The target is the ParE toxin of an archaeal type II toxin-antitoxin system, parDE.

Target sequence: MTYKAFFTPTFEKQLKQAKKKDKTLSDRLKKSIKKVCENHEAGKPLKHDLKGTRRIHLNPFVLVYSIEGETVAFHYYEHHDKAY

Starting antibody Fv, with heavy (H:) and light (L:) chains each numbered sequentially: VH: DVQLQESGPSLVKPSQTLSLTCSVTGDTTWYSYRSWIRKFPGNRLEYMGYVWYLGSTYYNPSLKSRISITRDTSKNQYYLDLNSVTTEDTATYYCANTRNGYWGQGTLVTVSA VL: DIVLTQSPATLSVTPGNSVSLSCRASQSVSNYLHWYQQKSHESPRLLIKFASTLQSGIPSRFSGSGSGTDFTLSINSVETEDFGMYFCQQSYTQSDTFGGGTKLEIK

In silico complex, binder last:
């Protein structure tokens, strides 16, 4: 079952910036978002997470999301050094 | 400056396919959803389904055997096909981007012999 | 399938008075509940998103509250332009559903 994507304001801003500045990153984000919506458990739970957020690696970045009902809420991506 | 506009026939005969087009201007984001919603006489709203810019679809189970929602991203157009219509499909049909709360003006489609 | 029940079906009010409209969900929708206004011959207009966030361009006399299953749209000091239909909508599931609406009319 494919879940619907919801983008937080933070993530939406990041997507707009990536589209303008880095087409390769934008395309990789597109693929990762589609993959997560098709399999919402593809990412691993964040260590010490209280609310069931998950991450999927997009080297050198980490894409952070959560599952809310039948929706995948994408929160942000950031460089993996900052995510840990 | 995002505009959504529905177009298509205002009269369709029973058993035919109802086909509508949603033309979108001003919004070229690849992560958007386009929903089709209809309002029956008596003001009841029914969510029909969506197509994602990336291609995935969802159809209301009550319509699943009759509905198809497709898109042409090069034209920024989104299409609704509803097969085998009856007079109970008479409604005002809207396309919408529910994330931003933006709806087209709606188009009344009457199904009548 | 999440059923949204709006009450009352019709609400008559004198301009200047305040009103509250109720939307109850058959199961929790968290804060994925949105409010729309629709006037005759117009498209629906988003007022409140995610239970309580006022949409840009909407007058501050509109506010929303609630979470889970019980939600309220409040209009402080109703103006004549506010009469029309009000719908709640949930987006917690793939199949968004709508309430039956509340008609706000002049008393």
């Amino acid at each position: 079952m494919t879940y619907k994507a919801f983008f937080t304001p933070t993530f939406e801003k990041q997507l707009k910036q990536a589209k303008k500045k880095d087409k390769t990153l934008s395309d990789r984000l597109k693929k990762s978002i589609k993959k997560v919506c098709e399999n919402h458990e593809a990412g691993k739970p964040l260590k010490h997470d209280l609310k069931g957020t998950r991450r999927i690696h997009l080297n050198p970045f980490v894409l952070v999301y959560s599952i809310e009902g039948e929706t995948v809420a994408f929160h942000y991506y950031e460089h993996h050094d900052k995510a840990y | 400056d995002v505009q959504l506009q529905e177009s298509g026939p205002s009269l369709v005969k029973p058993s035919q396919t109802l086909s509508l087009t949603c033309s979108v201007t001003g919004d070229t984001t690849w992560y958007s959803y386009r929903s089709w919603i209809r309002k029956f006489p008596g003001n009841r709203l029914e969510y029909m389904g969506y197509v994602w810019y990336l291609g995935s679809t969802y159809y209301n189970p009550s319509l699943k055997s009759r509905i198809s929602i497709t898109r042409d991203t090069s034209k920024n157009q989104y299409y609704l096909d509803l097969n085998s219509v009856t007079t109970e499909d008479t409604a005002t049909y809207y396309c919408a981007n529910t994330r931003n709360g933006y709806w087209g003006q709606g188009t009344l489609v009457t199904v009548s012999a | 399938d999440i059923v949204l029940t709006q009450s009352p079906a019709t609400l008559s009010v004198t301009p200047g008075n305040s009103v509250s409209l109720s939307c109850r969900a058959s199961q929790s929708v968290s804060n994925y509940l949105h409010w729309y206004q629709q006037k005759s011959h117009e498209s629906p207009r988003l007022l409140i998103k995610f239970a309580s966030t006022l949409q840009s361009g909407i007058p501050s006399r509109f506010s929303g509250s609630g979470s889970g299953t019980d939600f309220t749209l409040s209009i402080n000091s109703v103006e004549t332009e506010d009469f029309g239909m009000y719908f709640c909508q949930q987006s917690y599931t793939q199949s968004d559903t709508f309430g039956g609406g509340t008609k706000l009319e002049i008393k």

All structures and changes in binding described here are computed predictions, not measurements.

## Mutant 1: H:R99Q

H:R99Q is evaluated for its effect on binding to the target, and the prediction is favorable. In the starting design, H:Arg99 of CDR-H3 lies against target Phe6, hydrogen bonds to the backbone of target Phe7 and forms a salt bridge with target Glu12. Glutamine keeps the Phe6 contact, gives up the salt bridge and bonds instead to the backbone of target Ala5. Elsewhere, L:Gln94 loses contact with target Met1.

Losing a salt bridge might seem costly, but the shorter, neutral amide may fit this target strand better than arginine does. H:R99Q is carried forward into the parent sequence, the best design so far, on which each new mutant is built.

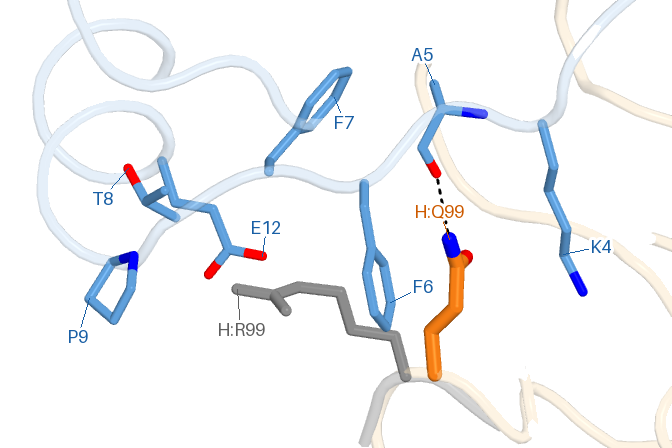
H:R99Q near target Ala5, Phe6, Phe7 and Glu12, with the old side chain in gray, the new one in orange and target residues in blue. These views use one predicted model apiece and draw its polar contacts as dashes; a bond that most other predictions lack is treated as absent in the text.

## Mutant 2: L:Y32K

It seems from the model that L:Y32K, when placed in the parent sequence, is inconsequential for binding. L:Tyr32 of CDR-L1 rests against target Glu68 and hydrogen bonds to it. Lysine rests against the same residue and forms a salt bridge, while H:Trp52 loses its contact with target Ala5. One polar interaction replaces another, probably at similar net value once the cost of stripping water from the charges is paid. The parent sequence keeps tyrosine.

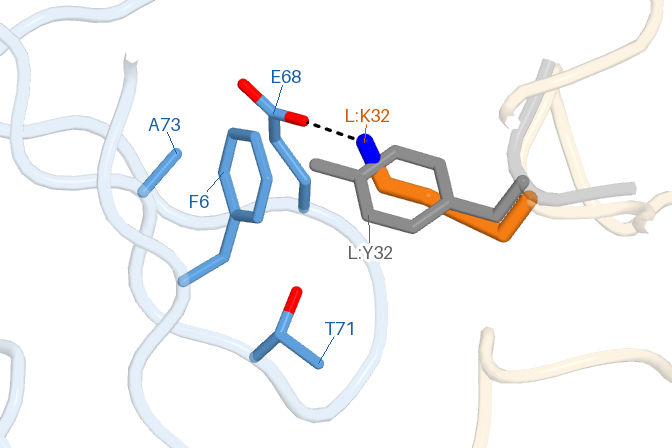
L:Y32K with target Phe6, Glu68, Thr71 and Ala73.

## Mutant 3: H:N100K

If you make H:N100K in this binder, predicted binding to the target goes up. H:Asn100 of CDR-H3 only grazes Glu12, on a target helix. Lysine is longer and positively charged, and it forms a salt bridge with that carboxylate. The gain appears to outweigh a lost hydrogen bond between the backbone of H:Thr28 and target Lys19.

Target Glu12 thus regains a charged partner, now supplied from the position next to H:Gln99. H:N100K joins the parent sequence.

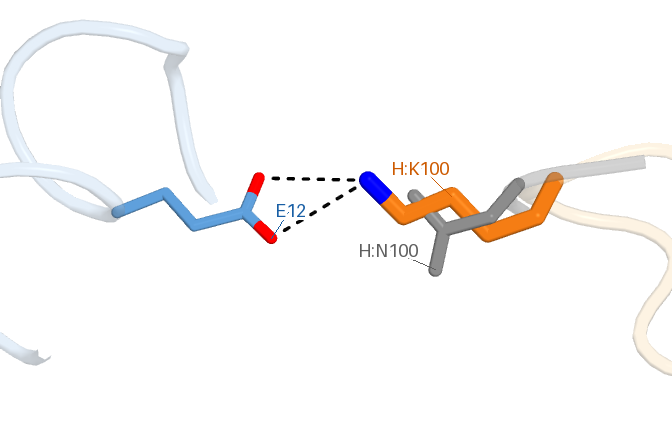
H:N100K with target Glu12.

## Mutant 4: H:T98Y

With H:T98Y in place, binding is predicted to be weaker than for the parent sequence. H:Thr98 of CDR-H3 makes only marginal contact with target Lys4, whereas tyrosine hydrogen bonds to it. However, H:Tyr33 no longer sits against target Ala5, H:Gln99 loses its bond to the backbone of that residue, and H:Leu54 parts from target Lys30. The likely reading is that the bulky ring gains its own bond by unsettling the surrounding fit. Threonine is retained.

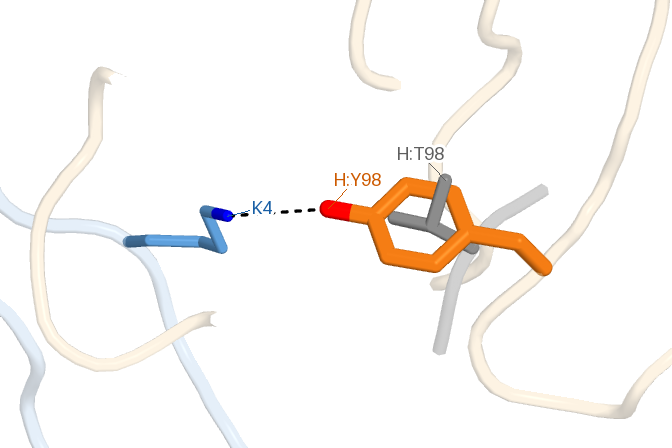
H:T98Y with target Lys4.

## Mutant 5: H:Y31W and H:L54D

Together, H:Y31W and H:L54D are predicted to render the binder far more potent at binding the target. In CDR-H1, H:Tyr31 contacts target Phe7, Glu12 and Leu15 and hydrogen bonds to Glu12. The larger tryptophan preserves these interactions and extends to target Lys16. In CDR-H2, H:Leu54 leans on target Lys30, whereas aspartate forms a salt bridge with target Lys34, one helical turn away.

Around them, H:Tyr53 takes up contact with target Lys30 and the H:Thr28 backbone regains its bond to target Lys19. H:Trp30 loses its packing against target Leu15, as does L:Gln94 against target Glu70.

Both substitutions make chemical sense: an indole offers a broad surface while still donating a hydrogen bond, and a carboxylate complements a lysine-rich helix. Neither is tested alone, so the gain belongs to the pair. Both enter the parent sequence.

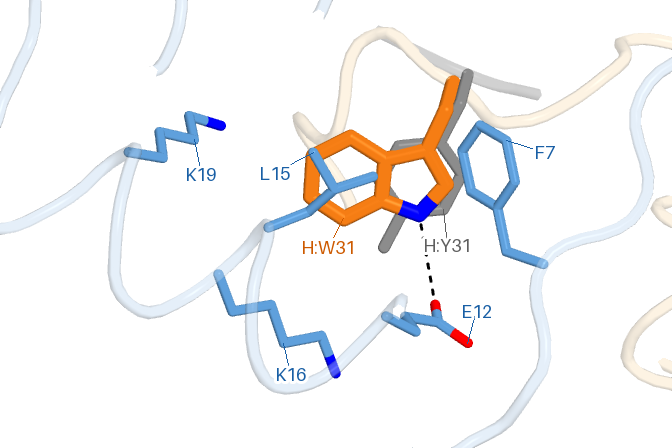
H:Y31W with target Phe7, Glu12, Leu15, Lys16 and Lys19.

## Mutant 6: H:T98N

H:T98N is assessed for its effect on binding, and the computed call is neutral. Asparagine gives up the faint contact of H:Thr98 with target Lys4 and finds no lasting partner. L:Ser30 gains a hydrogen bond to target Glu68 and L:Tyr32 meets target Thr71, without net benefit. Set beside the tyrosine mutant, this suggests that position H:98 contributes little directly and accepts a small polar side chain more readily than a large ring. The substitution is not kept.

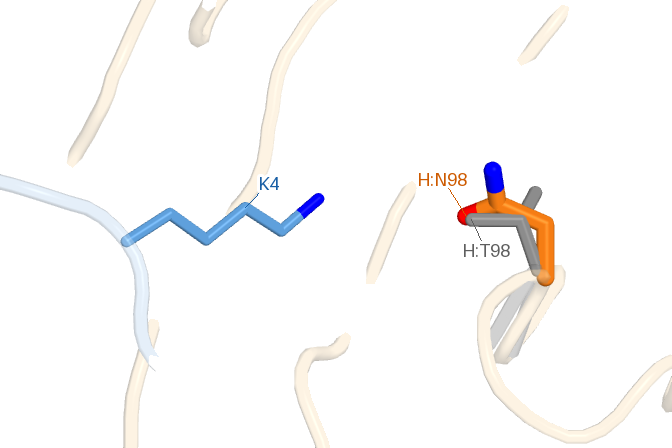
H:T98N with target Lys4.

## Mutant 7: H:D54N and L:D96G

Placed in the parent sequence, H:D54N and L:D96G appear strongly unfavorable to predicted binding. H:Asp54 pairs with target Lys34, and L:Asp96 of CDR-L3 pairs with target Lys4. Asparagine keeps roughly the shape of aspartate without its charge, and glycine removes the side chain entirely.

The mutant cannot be placed reliably on the target, so its contacts are unknown. Removing salt bridges to both a helix and a strand plausibly explains the decline, although the share of each substitution cannot be separated. Both aspartates stay.

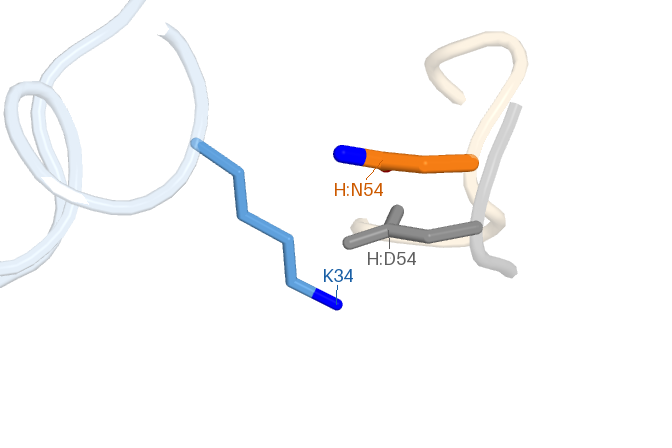
H:D54N with target Lys34, the mutant overlaid on the pose of the parent sequence.

## Mutant 8: H:W30L and H:W31Q

If you make H:W30L and H:W31Q together, predicted binding falls sharply. H:Trp30 lies against target Lys30 and Ile33, while H:Trp31 covers target Phe7, Glu12, Leu15 and Lys16. Leucine remains hydrophobic and glutamine can still hydrogen bond, but neither has the broad, flat face of an indole.

The modelled complex is too uncertain for new contacts to be read. Loss of aromatic surface in CDR-H1 is a reasonable explanation, though it cannot be assigned to either position alone. Both tryptophans are retained.

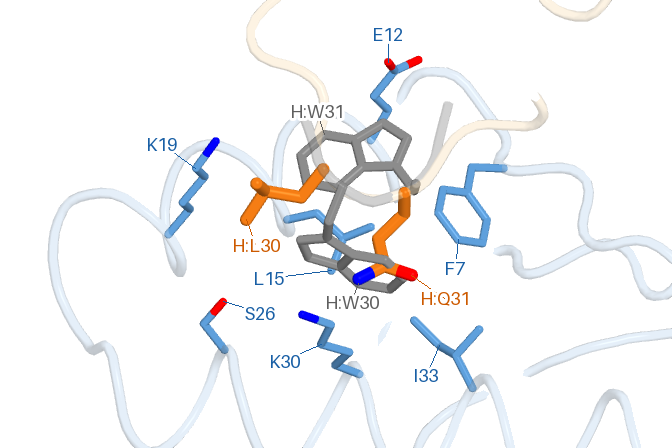
H:W30L and H:W31Q overlaid on the pose of the parent sequence, near target Phe7, Glu12, Leu15, Lys30 and Ile33.

## Mutant 9: H:S32A and H:T98N

With H:S32A and H:T98N in place, modelled binding is about the same as for the parent sequence. Position H:32, in CDR-H1, has no persistent target contact as serine or alanine, and H:Asn98 again lacks the slight contact that threonine makes with target Lys4. New interactions appear elsewhere: H:Tyr47 bonds to target Lys4, H:Trp52 meets target Cys37, and L:Ser30 bonds to target Glu68. Extra contacts in a model need not mean better predicted binding. Neither substitution is carried forward.

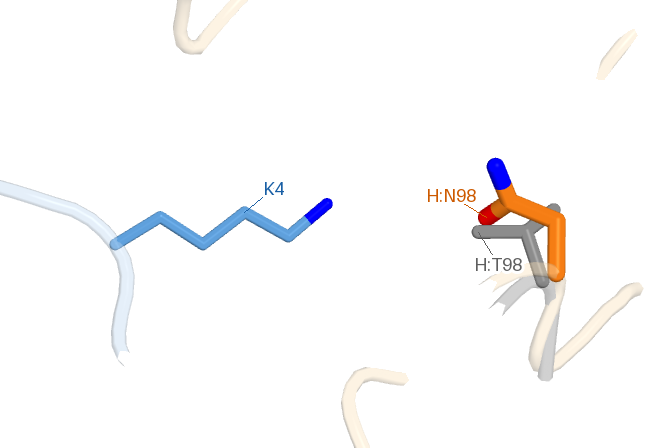
H:T98N, from the double mutant, with target Lys4.

## Mutant 10: L:S95P

L:S95P renders the binder neither more nor less potent in the prediction. Neither serine nor proline at this CDR-L3 position engages the target steadily, and the only addition is a contact between L:Tyr32 and target Thr71. Proline restricts the backbone, which the loop apparently tolerates without profiting from it. The parent sequence is unchanged.

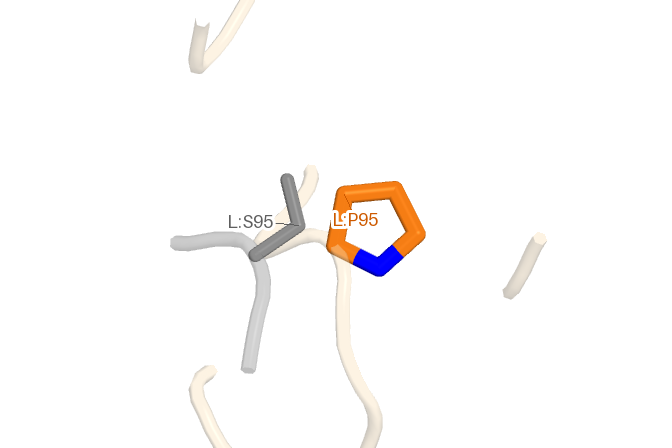
L:S95P, with no target residue near enough to be drawn.

## Mutant 11: L:S91A

When L:S91A is evaluated for its effect on binding, the prediction is neutral. L:Ser91 of CDR-L3 hydrogen bonds to target Thr71 through its own backbone, and alanine does the same, which probably explains why the hydroxyl is dispensable. H:Asp54 also comes close to the like charge of target Glu38, with no evident net penalty. Serine stays.

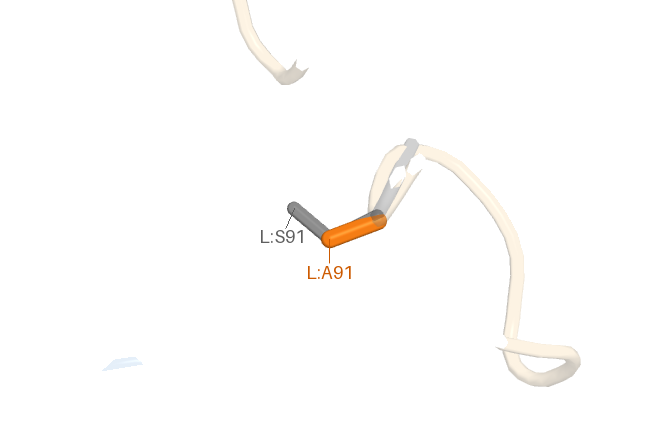
L:S91A, shown without target residues.

## Mutant 12: H:S32A and L:S95P

It seems that H:S32A and L:S95P, combined in the parent sequence, are inconsequential for computed binding. Neither position holds on to the target before or after substitution. As with L:S95P alone, L:Tyr32 gains contact with target Thr71, and nothing suggests that the two changes cooperate. The pair is set aside.

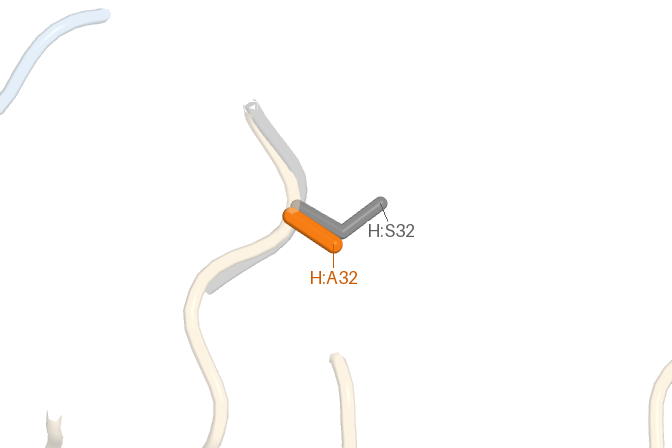
H:S32A, from the double mutant, with no target residue close enough to show.

## Mutant 13: H:S32A

If you make H:S32A by itself, predicted binding stays put. Neither side chain makes a stable target contact, and the rest of the interface is unaltered. This agrees with both double mutants containing the substitution: the hydroxyl seems unimportant even though its neighbors, H:Trp31 and H:Tyr33, both engage the target. The parent sequence keeps serine.

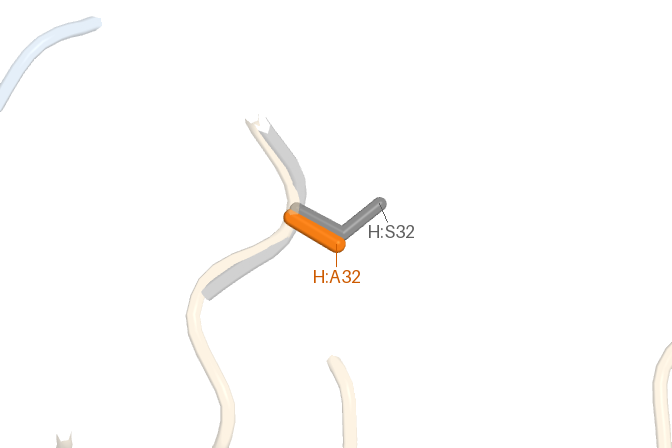
H:S32A, with no target residue within drawing range.

## Mutant 14: H:T29N and H:K100R

With H:T29N and H:K100R in place, binding is expected to be about the same as for the parent sequence. H:Thr29 of CDR-H1 brushes target Lys19, and asparagine skims target Glu12 and Lys16 as well, without a firm interaction. Arginine at H:100 preserves the salt bridge to target Glu12 but brings its positive charge near target Lys16. Either basic residue seems able to serve Glu12, although small opposing effects of the two substitutions cannot be excluded. Neither is adopted.

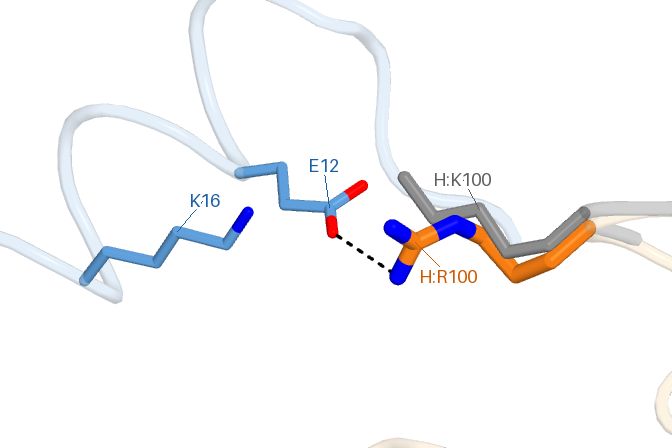
H:K100R with target Glu12 and Lys16.

## Mutant 15: L:S30G

L:S30G is predicted to leave the binder neither more nor less potent. L:Ser30 of CDR-L1 only just reaches target Glu68, and glycine makes no sustained contact. Little appears to be lost, consistent with the earlier mutants in which a hydrogen bond from this serine brings no net gain. The substitution is not kept.

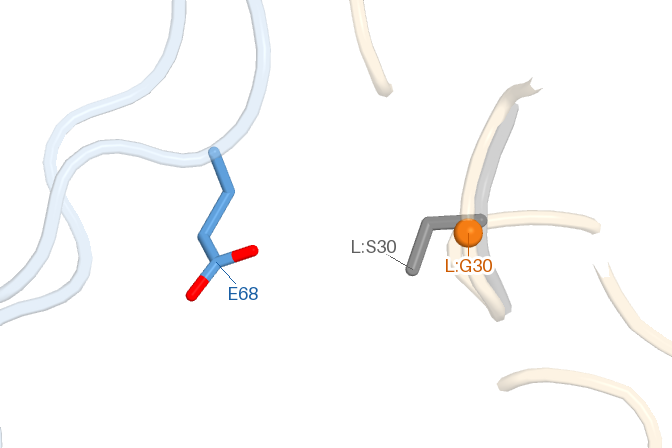
L:S30G with target Glu68.

## What the target asks of a binder

The best design overall is mutant 5, which carries H:Y31W, H:L54D, H:R99Q and H:N100K with the original light chain. It is predicted to bind far better than the starting design, and its interface is modelled with confidence.

Final sequence: VH: DVQLQESGPSLVKPSQTLSLTCSVTGDTTWWSYRSWIRKFPGNRLEYMGYVWYDGSTYYNPSLKSRISITRDTSKNQYYLDLNSVTTEDTATYYCANTQKGYWGQGTLVTVSA VL: DIVLTQSPATLSVTPGNSVSLSCRASQSVSNYLHWYQQKSHESPRLLIKFASTLQSGIPSRFSGSGSGTDFTLSINSVETEDFGMYFCQQSYTQSDTFGGGTKLEIK

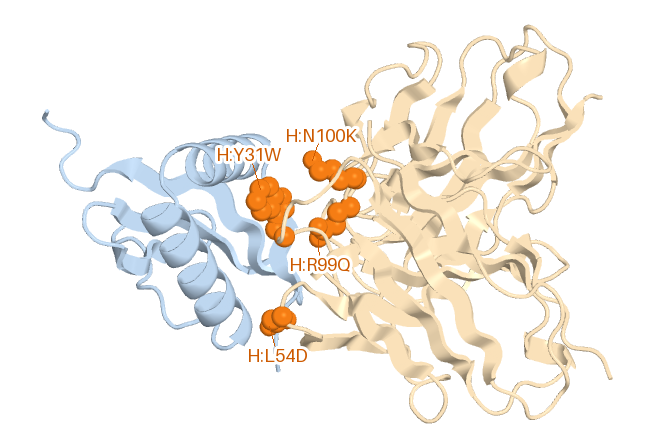
The whole final complex, with the target in pale blue, the binder in pale orange and the side chains that differ from the start as orange spheres.

The predictions favor large aromatic side chains at H:30 and H:31, covering target Phe7 and the helical surface around Leu15, Lys16, Lys30 and Ile33. They also favor complementary charges: lysine, or probably arginine, at H:100 for target Glu12, and aspartates at H:54 and L:96 for target Lys34 and Lys4. The evidence for the tryptophans and aspartates comes from paired substitutions, so their individual weights remain open.

Along the target strand from Lys4 to Phe7, glutamine is preferred to arginine at H:99, where it joins H:Tyr33 in bonding to the Ala5 backbone. H:Tyr50, H:Trp52 and L:Phe50 line the same strand, while L:Tyr92, L:Thr93 and L:Gln94 engage the target around Glu70, although these supporting residues are not varied. Target Glu68 accepts either tyrosine or lysine at L:32, and the substitutions tried at H:29, H:32, L:30, L:91 and L:95 offer no predicted gain.

The predictions argue against placing a bulky ring at H:98, removing both acidic partners of the target lysines, or replacing both CDR-H1 tryptophans with smaller side chains.